How can a small helical protein grip a surface where greasy side chains, charged groups and the backbone of a β-strand lie side by side? That is the problem posed by this site on thioredoxin from Bacillales, where a strand runs beside a helix. Nonpolar groups gain from being covered, while polar ones need partners to replace any water they lose.

The target sequence is: MQEYVELTELLTDIEGHPLSLLFIKTANCGVCDVTYVRTVELLKQYPQVKSMVASMEKMPNLSGEFLVFTAPAILLFMDGKEVFRQARFVSFDKLENVLKLTVDAT

The starting binder, a 90-residue minibinder, is: MNEFERLVRRQIEVLERMGRGRTRSAMREARRVMRRITRVYRESPLKRRLRKLYRLTFALTLFLLNTDEPKLPIFRRQMRDIEREFRRVF

Predicted structure:
Amino acid sequence: MQEYVELTELLTDIEGHPLSLLFIKTANCGVCDVTYVRTVELLKQYPQVKSMVASMEKMPNLSGEFLVFTAPAILLFMDGKEVFRQARFVSFDKLENVLKLTVDAT
Amino acid sequence: MNEFERLVRRQIEVLERMGRGRTRSAMREARRVMRRITRVYRESPLKRRLRKLYRLTFALTLFLLNTDEPKLPIFRRQMRDIEREFRRVF
Repeated sequence: MQEYVELTELLTDIEGHPLSLLFIKTANCGVCDVTYVRTVELLKQYPQVKSMVASMEKMPNLSGEFLVFTAPAILLFMDGKEVFRQARFVSFDKLENVLKLTVDAT
Repeated sequence: MNEFERLVRRQIEVLERMGRGRTRSAMREARRVMRRITRVYRESPLKRRLRKLYRLTFALTLFLLNTDEPKLPIFRRQMRDIEREFRRVF
């Protein structure tokens, strides 16, 4: 995943891709690390999805922009519009189901 | 065209109700209407004109069906975008 530290660049790239996934993490978060690896593995099957990662402590305005207050969080966007989110407890079955629906729609 | 317009107008009404409370019946209706919108869109000779409205409607429908707790500012912004595009097309 491409790492972002500037909100403006992140928002530009979300708007610039038909499908994008934002992975939100914090430092010293073992659950984030495990979830990240599983997300990367899943996205190998969905190369059309722009994958992005941002850290809550490296980008303090992230929480206010996306209304995300816990990590890990996974947000999926279609044409810059949020279509899915999960935070804290990520179901990869739900994530893959929504990914399939968005790919079929693009 | 008349069928796509009618279905999207119906979906806007369903999505507005879901913004006030996501009942099981409203969620079932949103899913059912969205499937019909998708079918009509895919069969339409006017896909290029309808694409943005279709994708906006699809996106908000997915958001409301899949989120544990809808974020009101996100809902309101996406609803405004749908309504603006609806007026532009129709």

Every structure described here is a prediction, and every outcome is calculated from the modelled interface, with nothing measured. The binder meets the target through its third helix, its fourth helix and the loop between them. Each candidate makes one or more swaps in the parent sequence, meaning the best design so far, and is compared with it.

Q: Binder K71, in the loop, rests against target L67 and R85, close to the positive charge of the latter. What does K71R do?

A: Predicted binding is about the same, and the parent sequence stays. The arginine still touches target L67 and still puts a positive charge near R85, so any repulsion probably persists.

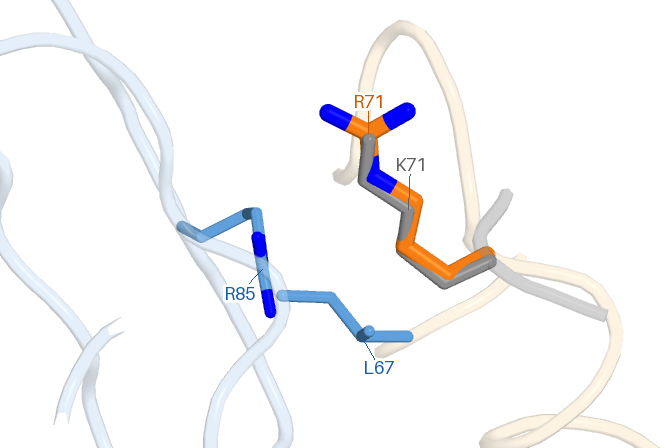
K71R beside target L67 and R85, with the old side chain in gray, the new one in orange and target residues in blue. Only one of the repeated predictions is pictured each time, with dashes for its possible hydrogen bonds; a bond that most other predictions lack is treated as absent in the text.

Q: Binder L62, on the third helix, touches V83 of the target strand. How does L62W fare?

A: It underperforms by a wide margin in silico and is dropped. The tryptophan meets target L101 instead of V83, while binder F58 picks up target T102 and binder T67 picks up target R85. The bulky indole may force the helix into a less suitable fit.

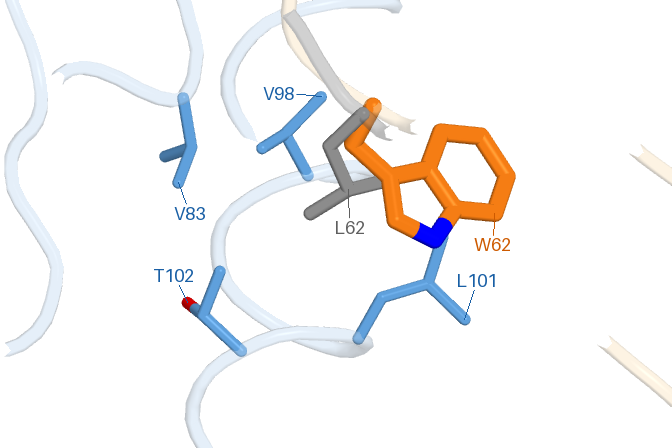
L62W with target V83, V98, L101 and T102.

Q: Binder F58, also on the third helix, lies against target M78, L101 and A105. What follows from F58L?

A: Predicted binding is stronger, and F58L enters the parent sequence. Leucine keeps only target M78, and the contacts of binder R55 with M78 and binder L62 with V83 disappear. In the binder loop, however, T67 reaches target R85, while D68 touches target Q86 and forms a backbone-to-backbone hydrogen bond with R85. A smaller side chain plausibly lets the binder settle with its loop nearer the strand.

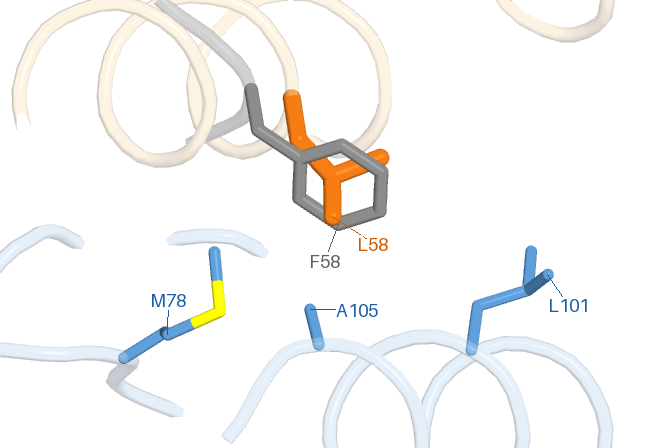
F58L with target M78, L101 and A105.

Q: Binder N66, at the end of the third helix, touches target F84 and V98, and binder D68 has the loop contacts just described. What is the effect of N66T+D68S?

A: The pair brings a predicted loss and is not kept. T66 retains both neighbours and adds hydrogen bonds with target V83 and Q86. S68 keeps the backbone bond but loses target Q86, and binder T67 no longer leans on R85. The new hydrogen bonds apparently fail to repay the lost packing, though neither swap can be blamed separately.

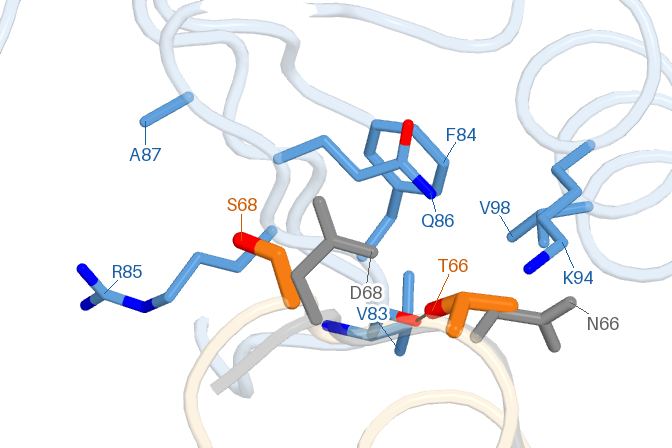
N66T+D68S with target V83, F84, R85, Q86 and V98.

Q: On the third helix, binder F63 covers target E82 and V83, and its backbone hydrogen-bonds to that of V83. How does F63Y compare?

A: It outperforms the parent sequence in silico and is carried forward with F58L. Tyrosine makes the same contacts. Elsewhere, binder P73 comes against target L67, while the loop gives up its hydrogen bonds to the R85 backbone and its contact with Q86. A hydroxyl may suit these partly polar surroundings, but the contacts do not clearly explain the gain.

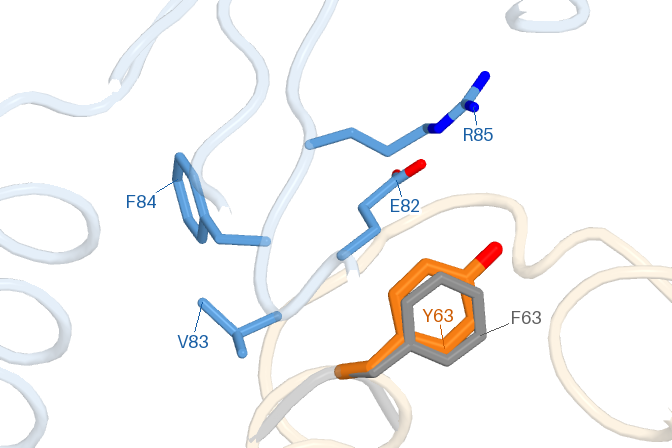
F63Y along target E82, V83, F84 and R85.

Q: Binder R55, on the third helix, forms a salt bridge with target D79, hydrogen-bonds to the backbone of A105 and touches T106. What happens with R55E?

A: Predicted binding is weaker, so arginine stays. Those interactions all vanish, and the glutamate sits near the negative charge of target D79. Turning attraction into repulsion is the likely cost.

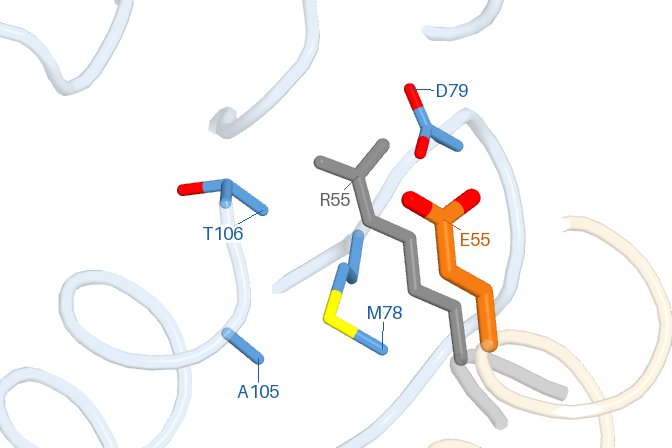
R55E with target M78, D79, A105 and T106.

Q: Binder F90, at the C-terminus, has no consistent contact with the target. What does F90L change?

A: The calculation rates the two about equally, and F90 remains. Leucine likewise finds no lasting partner, as might be expected away from the interface.

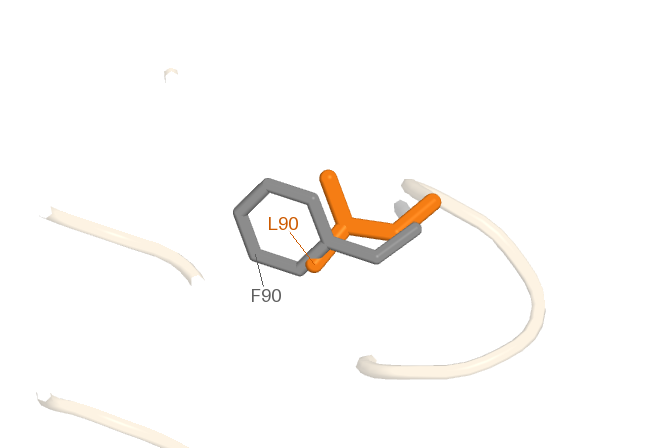
F90L, with no target residue near enough to be drawn.

Q: Binder T67, in the loop, leans on target R85. How does T67Y perform?

A: It brings a large predicted loss and is discarded. Tyrosine still touches R85, and binder Y54 gains target A105, but binder N66 loses target V98 and binder K71 moves away from R85. The ring seems to fit only at the price of shifting the binder.

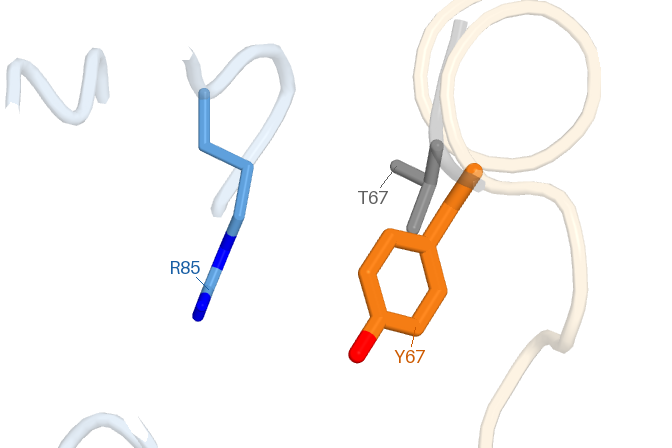
T67Y beside target R85, with the old binder laid onto the new pose.

Q: On the third helix, binder A59 only grazes target M78, K81, E82 and V83, while binder Y63 lies over E82 and V83. What comes of A59I+Y63F?

A: This candidate is disfavored by the calculation, and the parent sequence stands. Isoleucine makes fuller contact with target M78, K81 and V83, and F63 keeps the contacts of the tyrosine. Binder R55 gains target M78, and binder P73 loses target L67. Undoing the favorable F63Y could account for the loss, so the effect of isoleucine itself is uncertain.

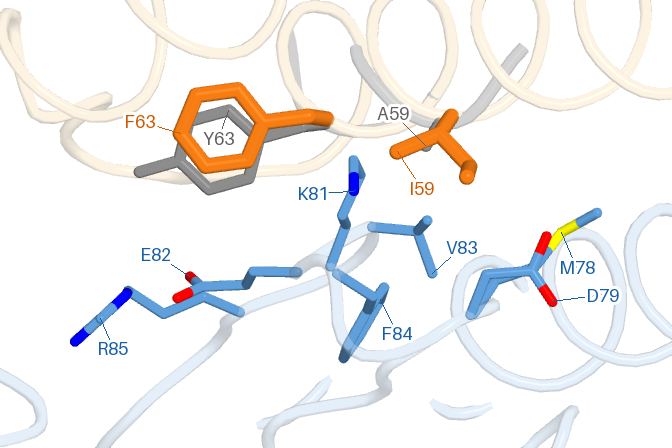
A59I+Y63F with target M78, K81, E82 and V83.

Q: In the current parent sequence, binder L62 touches target L101 and binder T67 touches target R85. What does L62Y+T67D do?

A: Predicted binding is much weaker, and neither swap is kept. Y62 reaches target L101 and T102. D67 stays against target R85, adding a salt bridge and a hydrogen bond to its backbone, but also lies near the like charge of target E82. Crowding at 62, repulsion at 67 or both may outweigh the new bonds.

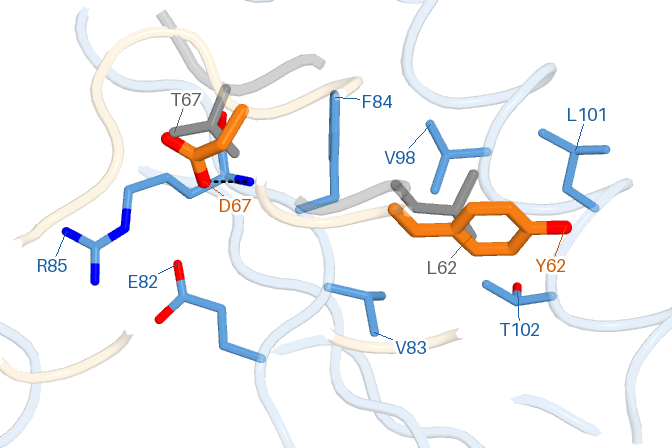
L62Y+T67D with target E82, R85, L101 and T102.

Q: Binder Y63 covers target E82 and V83 and shares a backbone hydrogen bond with V83. How does Y63H fare?

A: It underperforms in silico, leaving tyrosine in place. Histidine has the same partners, so the contacts alone offer no explanation. Its smaller, more polar ring may cover the strand less effectively.

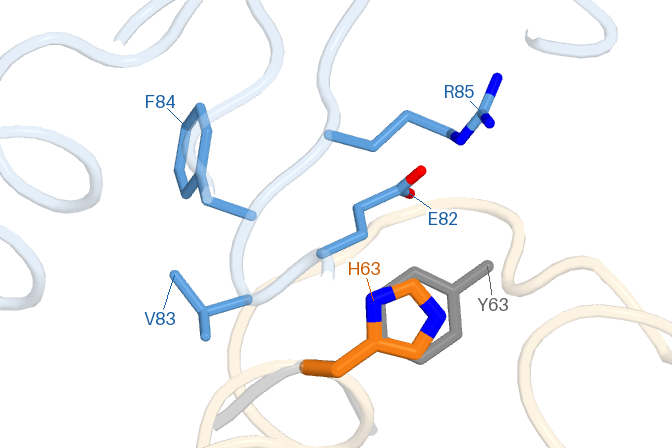
Y63H along target E82, V83, F84 and R85.

Q: Binder D68, in the loop, now only brushes target R85 and K94. What is the result of D68L?

A: There is no clear predicted change, and aspartate is retained. Leucine makes no steady contact, suggesting that it finds no nonpolar patch to cover from here.

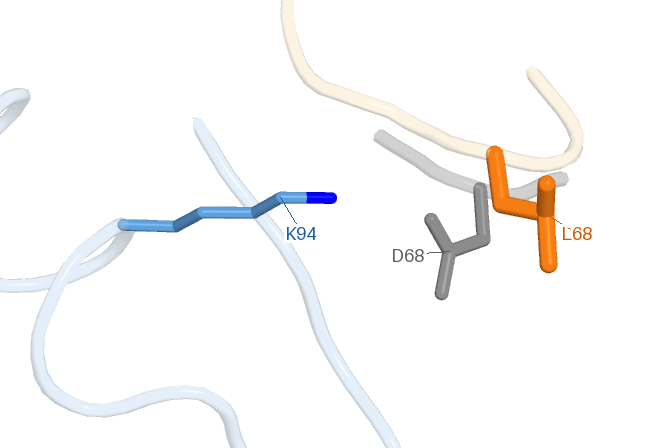
D68L near target K94.

Q: Binder P73, on the fourth helix, sits against L67 in a target loop. What does P73V do?

A: The candidate is about level with the parent sequence in silico, and proline stays. Valine only skims target L67, which suggests that this contact contributes little.

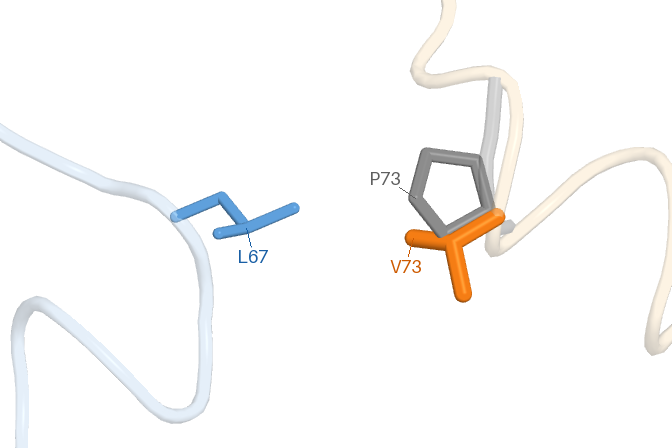
P73V beside target L67.

Q: Binder T67 rests on the positively charged target R85. What happens with T67E?

A: The calculation strongly disfavors it, so it is set aside. Glutamate hardly reaches R85. Binder N66, K71 and P73 also lose their packing against target V98, R85 and L67, respectively. The longer, charged side chain probably unsettles the loop and its neighbours.

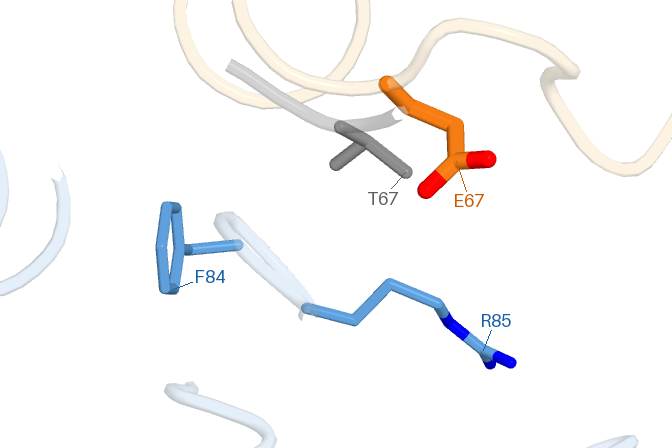
T67E with target F84 and R85.

Q: Starting from that same contact between binder T67 and target R85, how does T67D perform alone?

A: The predicted loss is large, and threonine remains. Aspartate touches R85 and hydrogen-bonds to its backbone, but sits near the negative target E82. Binder D68 gains target Q86, while binder N66, K71 and P73 lose their packing against target F84, R85 and L67. This swap could thus explain the result for L62Y+T67D by itself. Together with T67Y and T67E, it suggests that the loop fits best with a small, uncharged residue here.

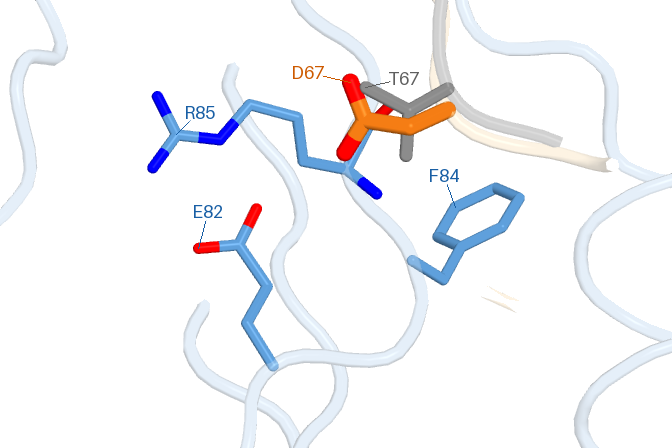
T67D with target E82, F84 and R85.

Q: On the third helix, binder L58 touches target M78, and its neighbour A59 makes light contact with target M78, K81, E82 and V83. What is the effect of L58Y+A59W?

A: Predicted binding is far weaker, and the parent sequence is unchanged. Y58 trades target M78 for A105 and a hydrogen bond to the L101 backbone, while W59 presses against target M78, K81 and V83. Binder R55 loses target T106, and binder L56 loses target K81. Two large rings may wedge this end of the helix away from the target, though their effects cannot be separated.

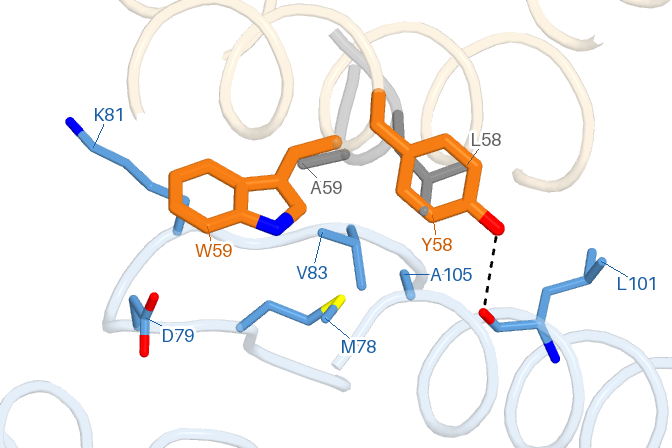
L58Y+A59W with target M78, K81, V83, L101 and A105.

Q: Binder N66 touches target F84 and V98, while binder I74, on the fourth helix, has only glancing contact with target E82 and R85. What follows from N66Y+I74V?

A: The pair gives a predicted gain, and both swaps join the parent sequence. Y66 keeps F84 and V98 and extends to K94, N97 and L101 on the target helix. V74 remains marginal, and binder T67 regains its hydrogen bond to the target R85 backbone. Broader coverage by the tyrosine is the likeliest explanation, although neither swap is tested alone.

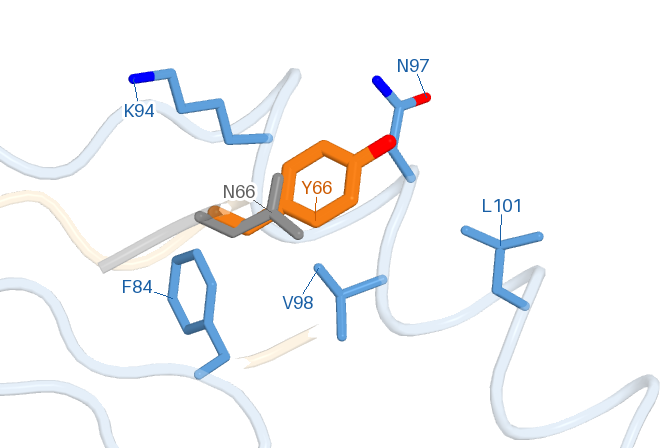
N66Y with target F84, K94, N97, V98 and L101.

The best design overall carries F58L+F63Y+N66Y+I74V. It far outperforms the starting binder in silico, and its interface is predicted with confidence.

Its sequence is: MNEFERLVRRQIEVLERMGRGRTRSAMREARRVMRRITRVYRESPLKRRLRKLYRLTLALTLYLLYTDEPKLPVFRRQMRDIEREFRRVF

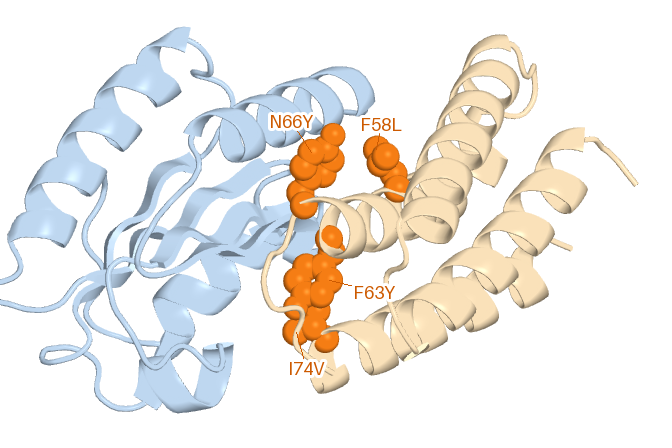
The whole final complex, with the target in pale blue, the binder in pale orange and the side chains that differ from the start as orange spheres.

The predictions favor a binder whose third helix lies across the target's strand and helix. At binder 58 and 62 they prefer leucines, facing target M78 and L101. They prefer tyrosine to phenylalanine or histidine at binder 63, over target E82 and V83, and the best design has another tyrosine at 66, spanning target F84 and the nearby helix. In the loop they favor a small, neutral threonine at binder 67, against target R85. Around this core, binder R55 pairs with target D79, and the final model also has salt bridges from binder D68 to target K94 and from binder D81 to target K81.

The calculations argue against aromatic rings at binder 58 and 62, an acid at 55, and an acid or a large ring at 67. Enlarging binder 59 is doubtful, since both candidates that do so underperform, each alongside another swap. The single swaps tried at binder 68, 71, 73 and 90 make little predicted difference.